Student: The target is a GIY-YIG domain-containing protein, with this sequence: MEEKKETIQKNYTYILKCSDGTLYTGWTNDLTKRLKAHNDGRGARYTKTRRPVALAYYESFCSKEEAMRREYEIKHLTRKEKEKLIQNQKENPA
The starting binder is a nanobody: QVQLQESGGGLVQPGGSLRLSCAASGGSLGDFQTSWVRQAPGEGREWVSSIIELIDLDFYADSVKGRFTIARDNVKNTLYLLMDSLKSDDTAVYYCAKFSDIYEAGGEPHWGQGTQVTVSS

This is the structural model for those sequences.
């Protein structure tokens, strides 16, 4: 049995880039399902009229509380600070 | 500035198959997200499928899941949509979209001109 513990339920904080160039921050326990919902128009009212949307950034966590706390923190960042997070992840892919 | 050109559309009978291509020039498809979106006459744009390079993920709208396959060839700088089991509801103009990198001006996606897919019953 060598399935990595990474298959355990993870929680995510993410940033979407919307079609109008704006950024949307959220959290989820199923990143694939949430991204699909946003692009299907079932994600959020903000993103529904700004589709398609693209995943620009994510962080994973073991708990929902951590992901929700990080979502709150990121929502309070300036546009430039969010751009810095996005750029740093692109330059340092895991 | 990247330019996108779709091709491979046409007229097909229900149950048929088509392969759409989206060739990029003047720049790469990039490391961000590339998508297929369609628009039927008199309707808004409908997201079809995306590849997300950040997490190496392909995903699909419920309406096409199991019938369509998205693929990307970075050597040819081309995005594909393989469409099987086509239905009349799939009739639309299909566009590819590449999201701008965060440093690019504007922030809106780059769009192709579209390719018409018609499924005639």
């Amino acid at each position: 049995m060598e399935e990595k513990k990474e298959t355990i339920q993870k929680n995510y904080t993410y940033i979407l880039k919307c079609s109008d160039g704006t950024l949307y921050t959220g959290w989820t326990n199923d990143l694939t399902k949430r991204l699909k919902a946003h692009n299907d128009g079932r994600g959020a009212r903000y993103t529904k009229t700004r589709r398609p949307v693209a995943l620009a950034y994510y962080e994973s966590f073991c708990s929902k509380e951590e992901a929700m706390r990080r979502e709150y923190e990121i929502k309070h960042l300036t546009r430039k600070e969010k751009e810095k997070l996005i750029q740093n992840q692109k330059e340092n892919p895991a | 500035q990247v330019q996108l050109q779709e091709s491979g559309g046409g007229l097909v009978q229900p149950g048929g198959s088509l392969r759409l291509s989206c060739a990029a020039s003047g720049g790469s498809l990039g490391d961000f997200q590339t998508s297929w979106v369609r628009q039927a006459p008199g309707e808004g744009r409908e997201w079809v499928s995306s590849i997300i390079e950040l997490i190496d993920l392909d995903f699909y709208a419920d309406s096409v899941k199991g019938r369509f396959t998205i693929a990307r060839d970075n050597v040819k700088n081309t995005l594909y949509l393989l469409m099987d089991s086509l239905k009349s509801d799939d009739t639309a103009v299909y566009y590819c979209a590449k999201f701008s990198d965060i440093y690019e001006a504007g922030g809106e996606p780059h769009w192709g001109q579209g390719t018409q897919v018609t499924v005639s019953s």
Where do they meet?

Tutor: All structures and outcomes here are predictions from modelled complexes, not measurements. Numbering runs sequentially along each chain, without an antibody scheme. The site centres on the target's strand residues Lys17 and Val53 to Tyr58, flanked by helices and loops. The binder reaches it with all three CDRs and several framework residues.

Student: What does Ser100Phe do in the binder's CDR3?

Tutor: It is predicted to be harmful. Ser100 hydrogen-bonds through its backbone to target Lys17, whereas the phenylalanine design has no reliable binding pose. There may be too little room for a ring.

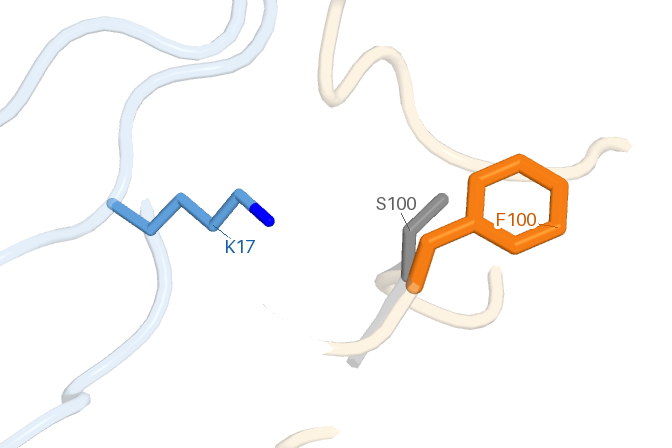
Ser100Phe beside target Lys17, with the old side chain gray, the new one orange and the target blue. In every panel, a dashed line is a polar contact in that particular model; the text goes by what most predictions agree on, which may be fewer bonds.

Student: And Ser100Gly?

Tutor: That is predicted to be harmless but no better, so the parent sequence stays. Glycine keeps the backbone bond to target Lys17, suggesting that the serine hydroxyl is dispensable.

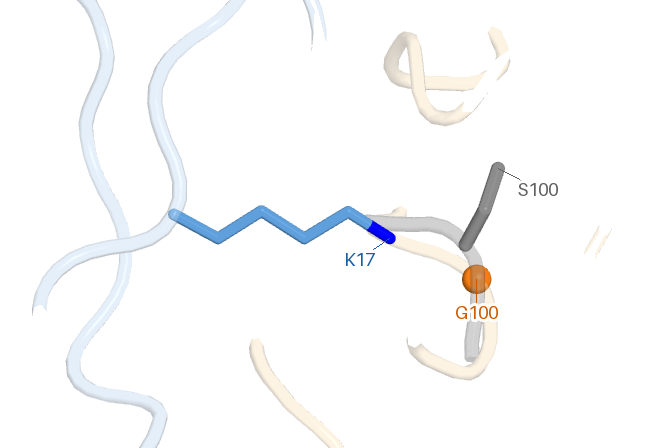
Ser100Gly beside target Lys17.

Student: What about Phe99Ile, next door?

Tutor: It is predicted to be very harmful. Phe99 rests against target Lys17, Pro52, Val53 and Ala54, and with isoleucine the binder cannot be placed confidently. A shorter, branched side chain probably cannot cover that patch as a flat ring does.

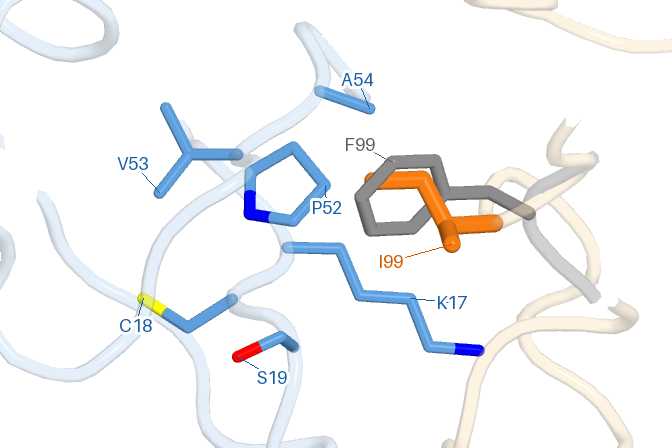
Phe99Ile with target Lys17 to Ser19 and Pro52 to Ala54.

Student: How does Leu57Tyr fare in CDR2?

Tutor: This edit is predicted to be harmless, without a gain, and is not kept. Either side chain lies against target Thr32. Elsewhere, binder Tyr103 loses its hydrogen bond to target Gln87.

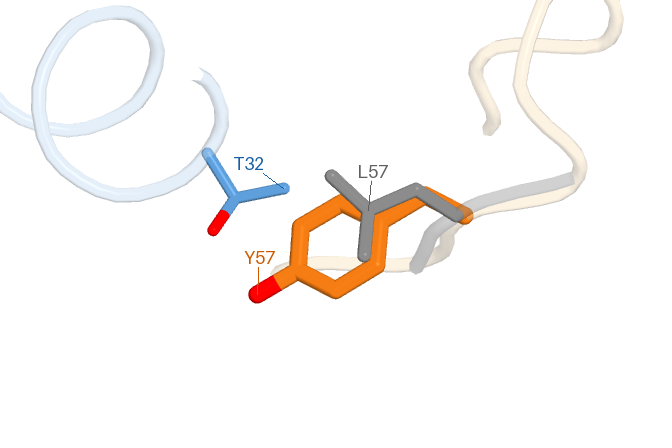
Leu57Tyr beside target Thr32.

Student: And Gln33Tyr in CDR1?

Tutor: The prediction is that it is very harmful. Gln33 touches target Ala54 and hydrogen-bonds to the backbone of target Val53 and Leu55. Tyrosine yields no dependable pose, plausibly because its bulky ring cannot reproduce the amide's fit along the strand.

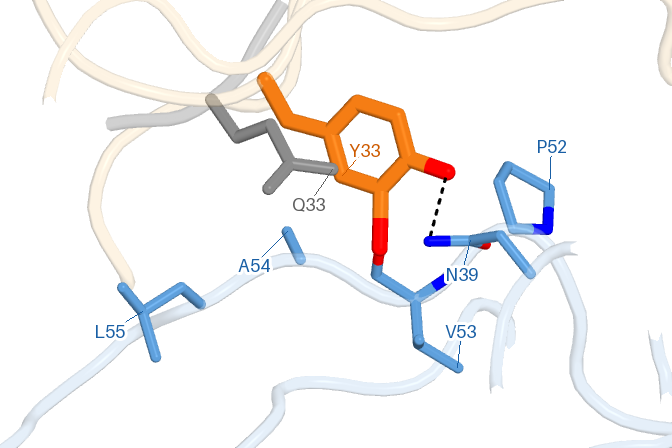
Gln33Tyr with target Asn39 and Pro52 to Leu55.

Student: What happens with Leu57Glu?

Tutor: It is predicted to be helpful, and this design becomes the parent sequence. Where leucine only touches target Thr32, glutamate hydrogen-bonds to it, and binder Phe59 also gains contact with that threonine. Since tyrosine brings neither this bond nor a gain, a well-placed polar partner seems to matter more than bulk.

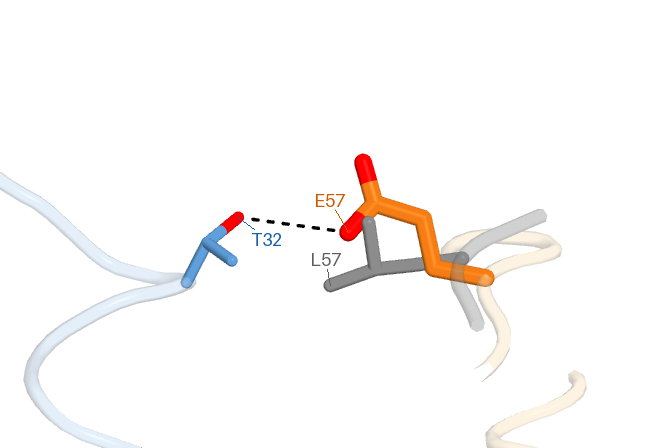
Leu57Glu beside target Thr32.

Student: What about Phe32Arg+Pro109Asn?

Tutor: Together they are predicted to be very harmful. In the parent sequence, CDR1's Phe32 lies against target Lys17, Ala54 and Ala56, and CDR3's Pro109 against target Ser19. The edited binder has no convincing pose. A charge on a largely nonpolar patch or a loosened loop could be responsible, but the two cannot be separated.

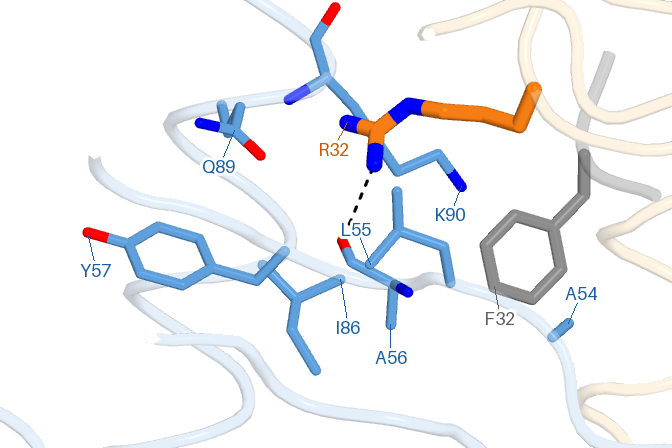
Phe32Arg with target Ala54 to Tyr57, Ile86, Gln89 and Lys90.

Student: And Glu108Arg in CDR3?

Tutor: Predicted to be helpful, it joins the parent sequence. Both side chains contact target Asp20, so the likely benefit is replacing a repelling charge with an attracting one. Binder Phe99 also gains target Cys18, binder Phe32 trades target Ala54 for Ile86, and binder Gln33 loses its bond to target Leu55.

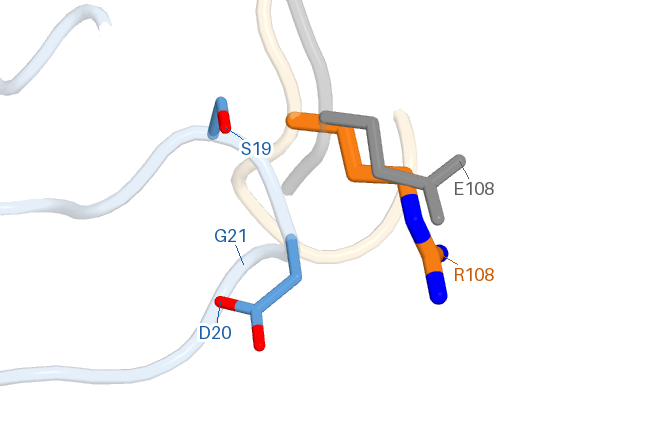
Glu108Arg with target Ser19, Asp20 and Gly21.

Student: How does Asp31Asn+Ser100Gly do?

Tutor: The pair is predicted to be helpful, and both edits carry forward. CDR1's Asp31 only grazes target Lys90, while Asn31 makes a backbone hydrogen bond to it. Gly100 keeps the bond to target Lys17. Binder Gln33 regains its bond to target Leu55 and binder Glu57 bonds to target Thr32, though binder Phe32 leaves target Ile86. The neutral result for Ser100Gly alone points toward Asn31, but it comes from a different parent sequence, so the credit is uncertain.

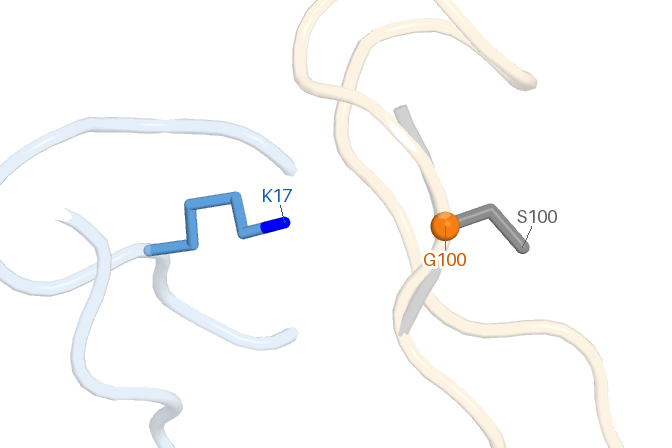
Ser100Gly next to target Lys17.

Student: What does Ile55Phe+Gly106Gln do?

Tutor: It is predicted to be very harmful. In CDR2, Ile55 contacts target Leu55 and Tyr58; phenylalanine keeps the former but swaps the latter for target Leu31, Thr32 and Leu35. Binder Gln33 loses its bond to target Leu55, and binder Ile52 and Leu54 lose their packing there. CDR3's position 106 scarcely meets the target either way. The ring may pull the binder off the strand, although neither edit is isolated.

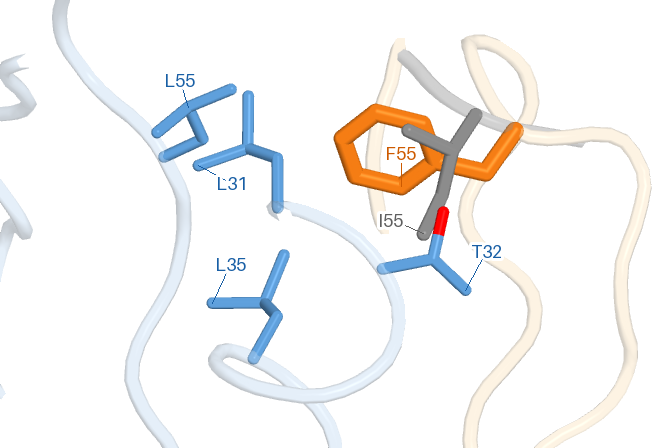
Ile55Phe with target Leu31, Thr32, Leu35 and Leu55, the old binder laid onto the new pose.

Student: And Leu54Tyr+Arg108Thr?

Tutor: This combination is predicted to be very harmful. Binder Leu54 lies along target Leu55 to Tyr58, and Arg108 by now hydrogen-bonds to the backbone of target Asp20. No trustworthy pose remains, so crowding at the strand and loss of the positive charge are only candidate explanations.

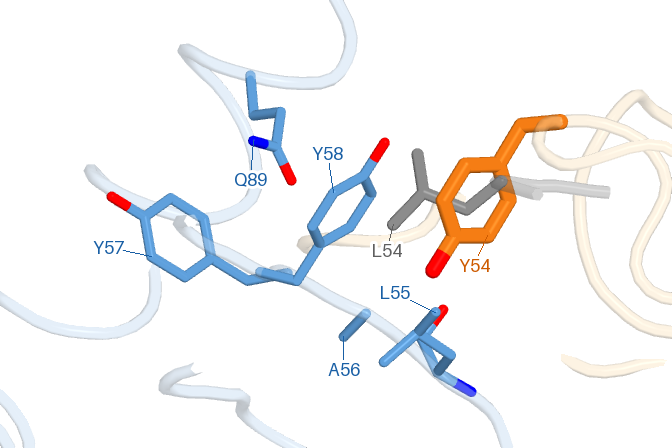
Leu54Tyr laid onto the parent's pose, with target Leu55 to Tyr58 and Gln89.

Student: What about Ile52Lys+Phe99Tyr?

Tutor: These edits are predicted to be very harmful as a pair. CDR2's Ile52 contacts target Leu35 and Leu55, while Phe99 spans target Lys17 to Ser19 and Pro52 to Ala54. The new design cannot be positioned with confidence. Both edits put polar groups where nonpolar side chains pack, and either could be costly.

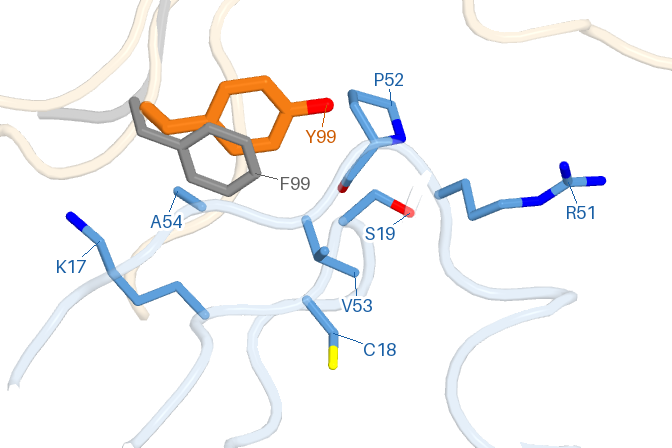
Phe99Tyr laid onto the parent's pose, with target Lys17 to Ser19 and Arg51 to Ala54.

Student: How does Gly100Asp fare?

Tutor: Aspartate is predicted to be very harmful here. The backbone bond to target Lys17 survives, and binder Glu57 loses its bond to target Thr32, which hardly explains so large a drop. Taken with serine, glycine and phenylalanine, it suggests this position prefers something small and uncharged.

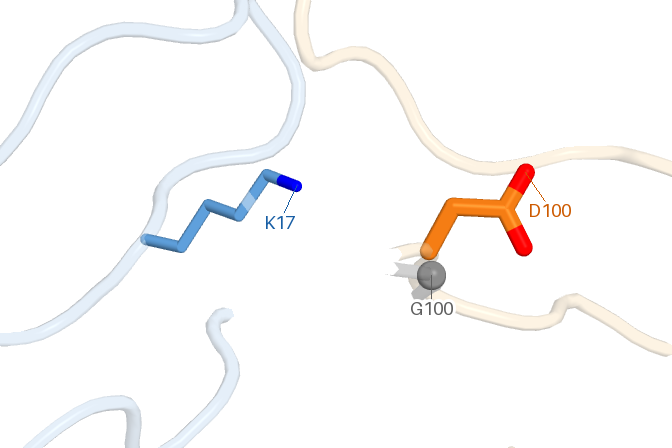
Gly100Asp beside target Lys17.

Student: And Phe59Glu in CDR2?

Tutor: It is predicted to be harmful. Phe59 covers Thr32, Leu35 and Lys36 on a target helix. Glutamate adds a hydrogen bond to that lysine's backbone but gives up the leucine, and binder Glu57 loses its bond to target Thr32. The nonpolar contact seems worth more than the new bond.

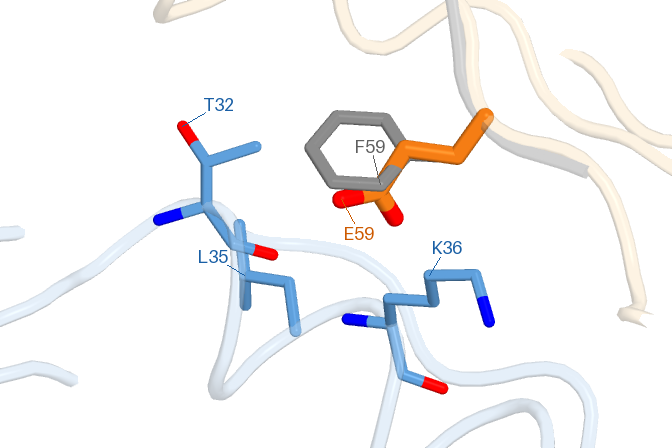
Phe59Glu with target Thr32, Leu35 and Lys36.

Student: What happens with Phe99Leu?

Tutor: The edit is predicted to be very harmful. Leucine still reaches target Pro52 to Ala54, but no longer Lys17 to Ser19. Binder Gln33, Glu57 and Arg108 also lose hydrogen bonds. As with isoleucine, being hydrophobic appears insufficient without the ring's reach across both segments.

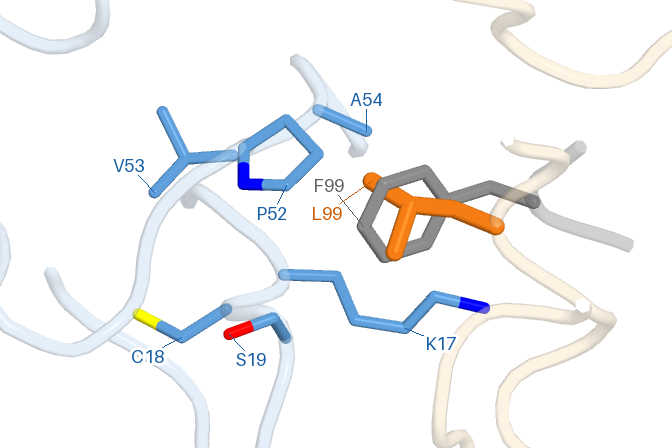
Phe99Leu with target Lys17 to Ser19 and Pro52 to Ala54.

Student: What about Gly107Leu in CDR3?

Tutor: That is predicted to be harmful. Glycine just brushes target Cys18 and Gly21. Leucine settles against target Gly21, but binder Phe32 loses target Lys90, binder Tyr103 loses target Glu83, and binder Glu57 loses its bond to target Thr32. The loop may need glycine's small size or flexibility.

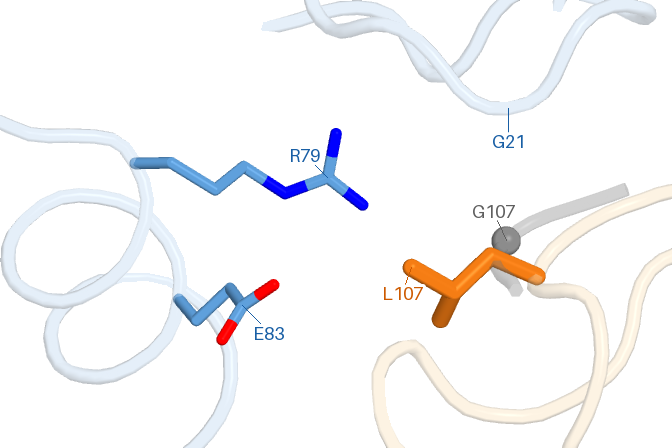
Gly107Leu with target Gly21, Arg79 and Glu83.

Student: Which design ranks best overall?

Tutor: Asp31Asn+Leu57Glu+Ser100Gly+Glu108Arg, which is predicted to be far better than the start and has a confidently modelled interface. Its sequence is: QVQLQESGGGLVQPGGSLRLSCAASGGSLGNFQTSWVRQAPGEGREWVSSIIELIDEDFYADSVKGRFTIARDNVKNTLYLLMDSLKSDDTAVYYCAKFGDIYEAGGRPHWGQGTQVTVSS

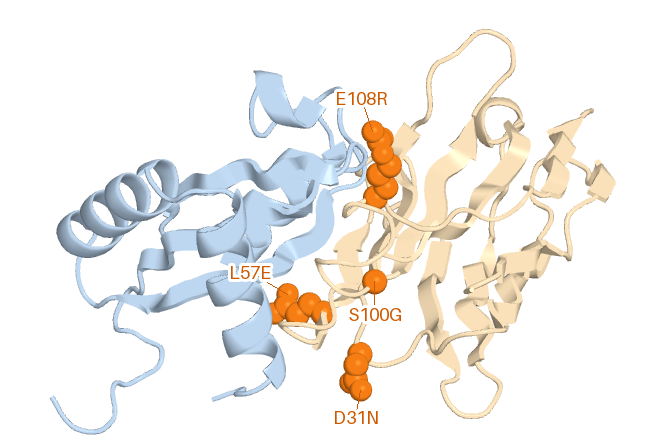
The whole final complex, with the target pale blue, the binder pale orange and side chains that differ from the start as orange spheres.

Student: So what does this target want from a binder?

Tutor: The predictions favor a core of binder Phe99, bridging the target segments around Lys17 and Val53, and binder Gln33, whose amide bonds to the strand backbone. Nonpolar binder Ile52, Leu54, Ile55 and Phe59 cover the patch around target Leu35 and Leu55, though only Phe59 is edited alone.

Around that core, they favor a hydrogen-bonding glutamate at binder position 57 for target Thr32, and a positive side chain at 108 for target Asp20. Binder Asn31 is favored together with Gly100, as is keeping glycine at 107. They argue against aliphatic replacements at binder position 99, tyrosine at 33, bulk or negative charge at 100, and trading the ring at 59 for an acid.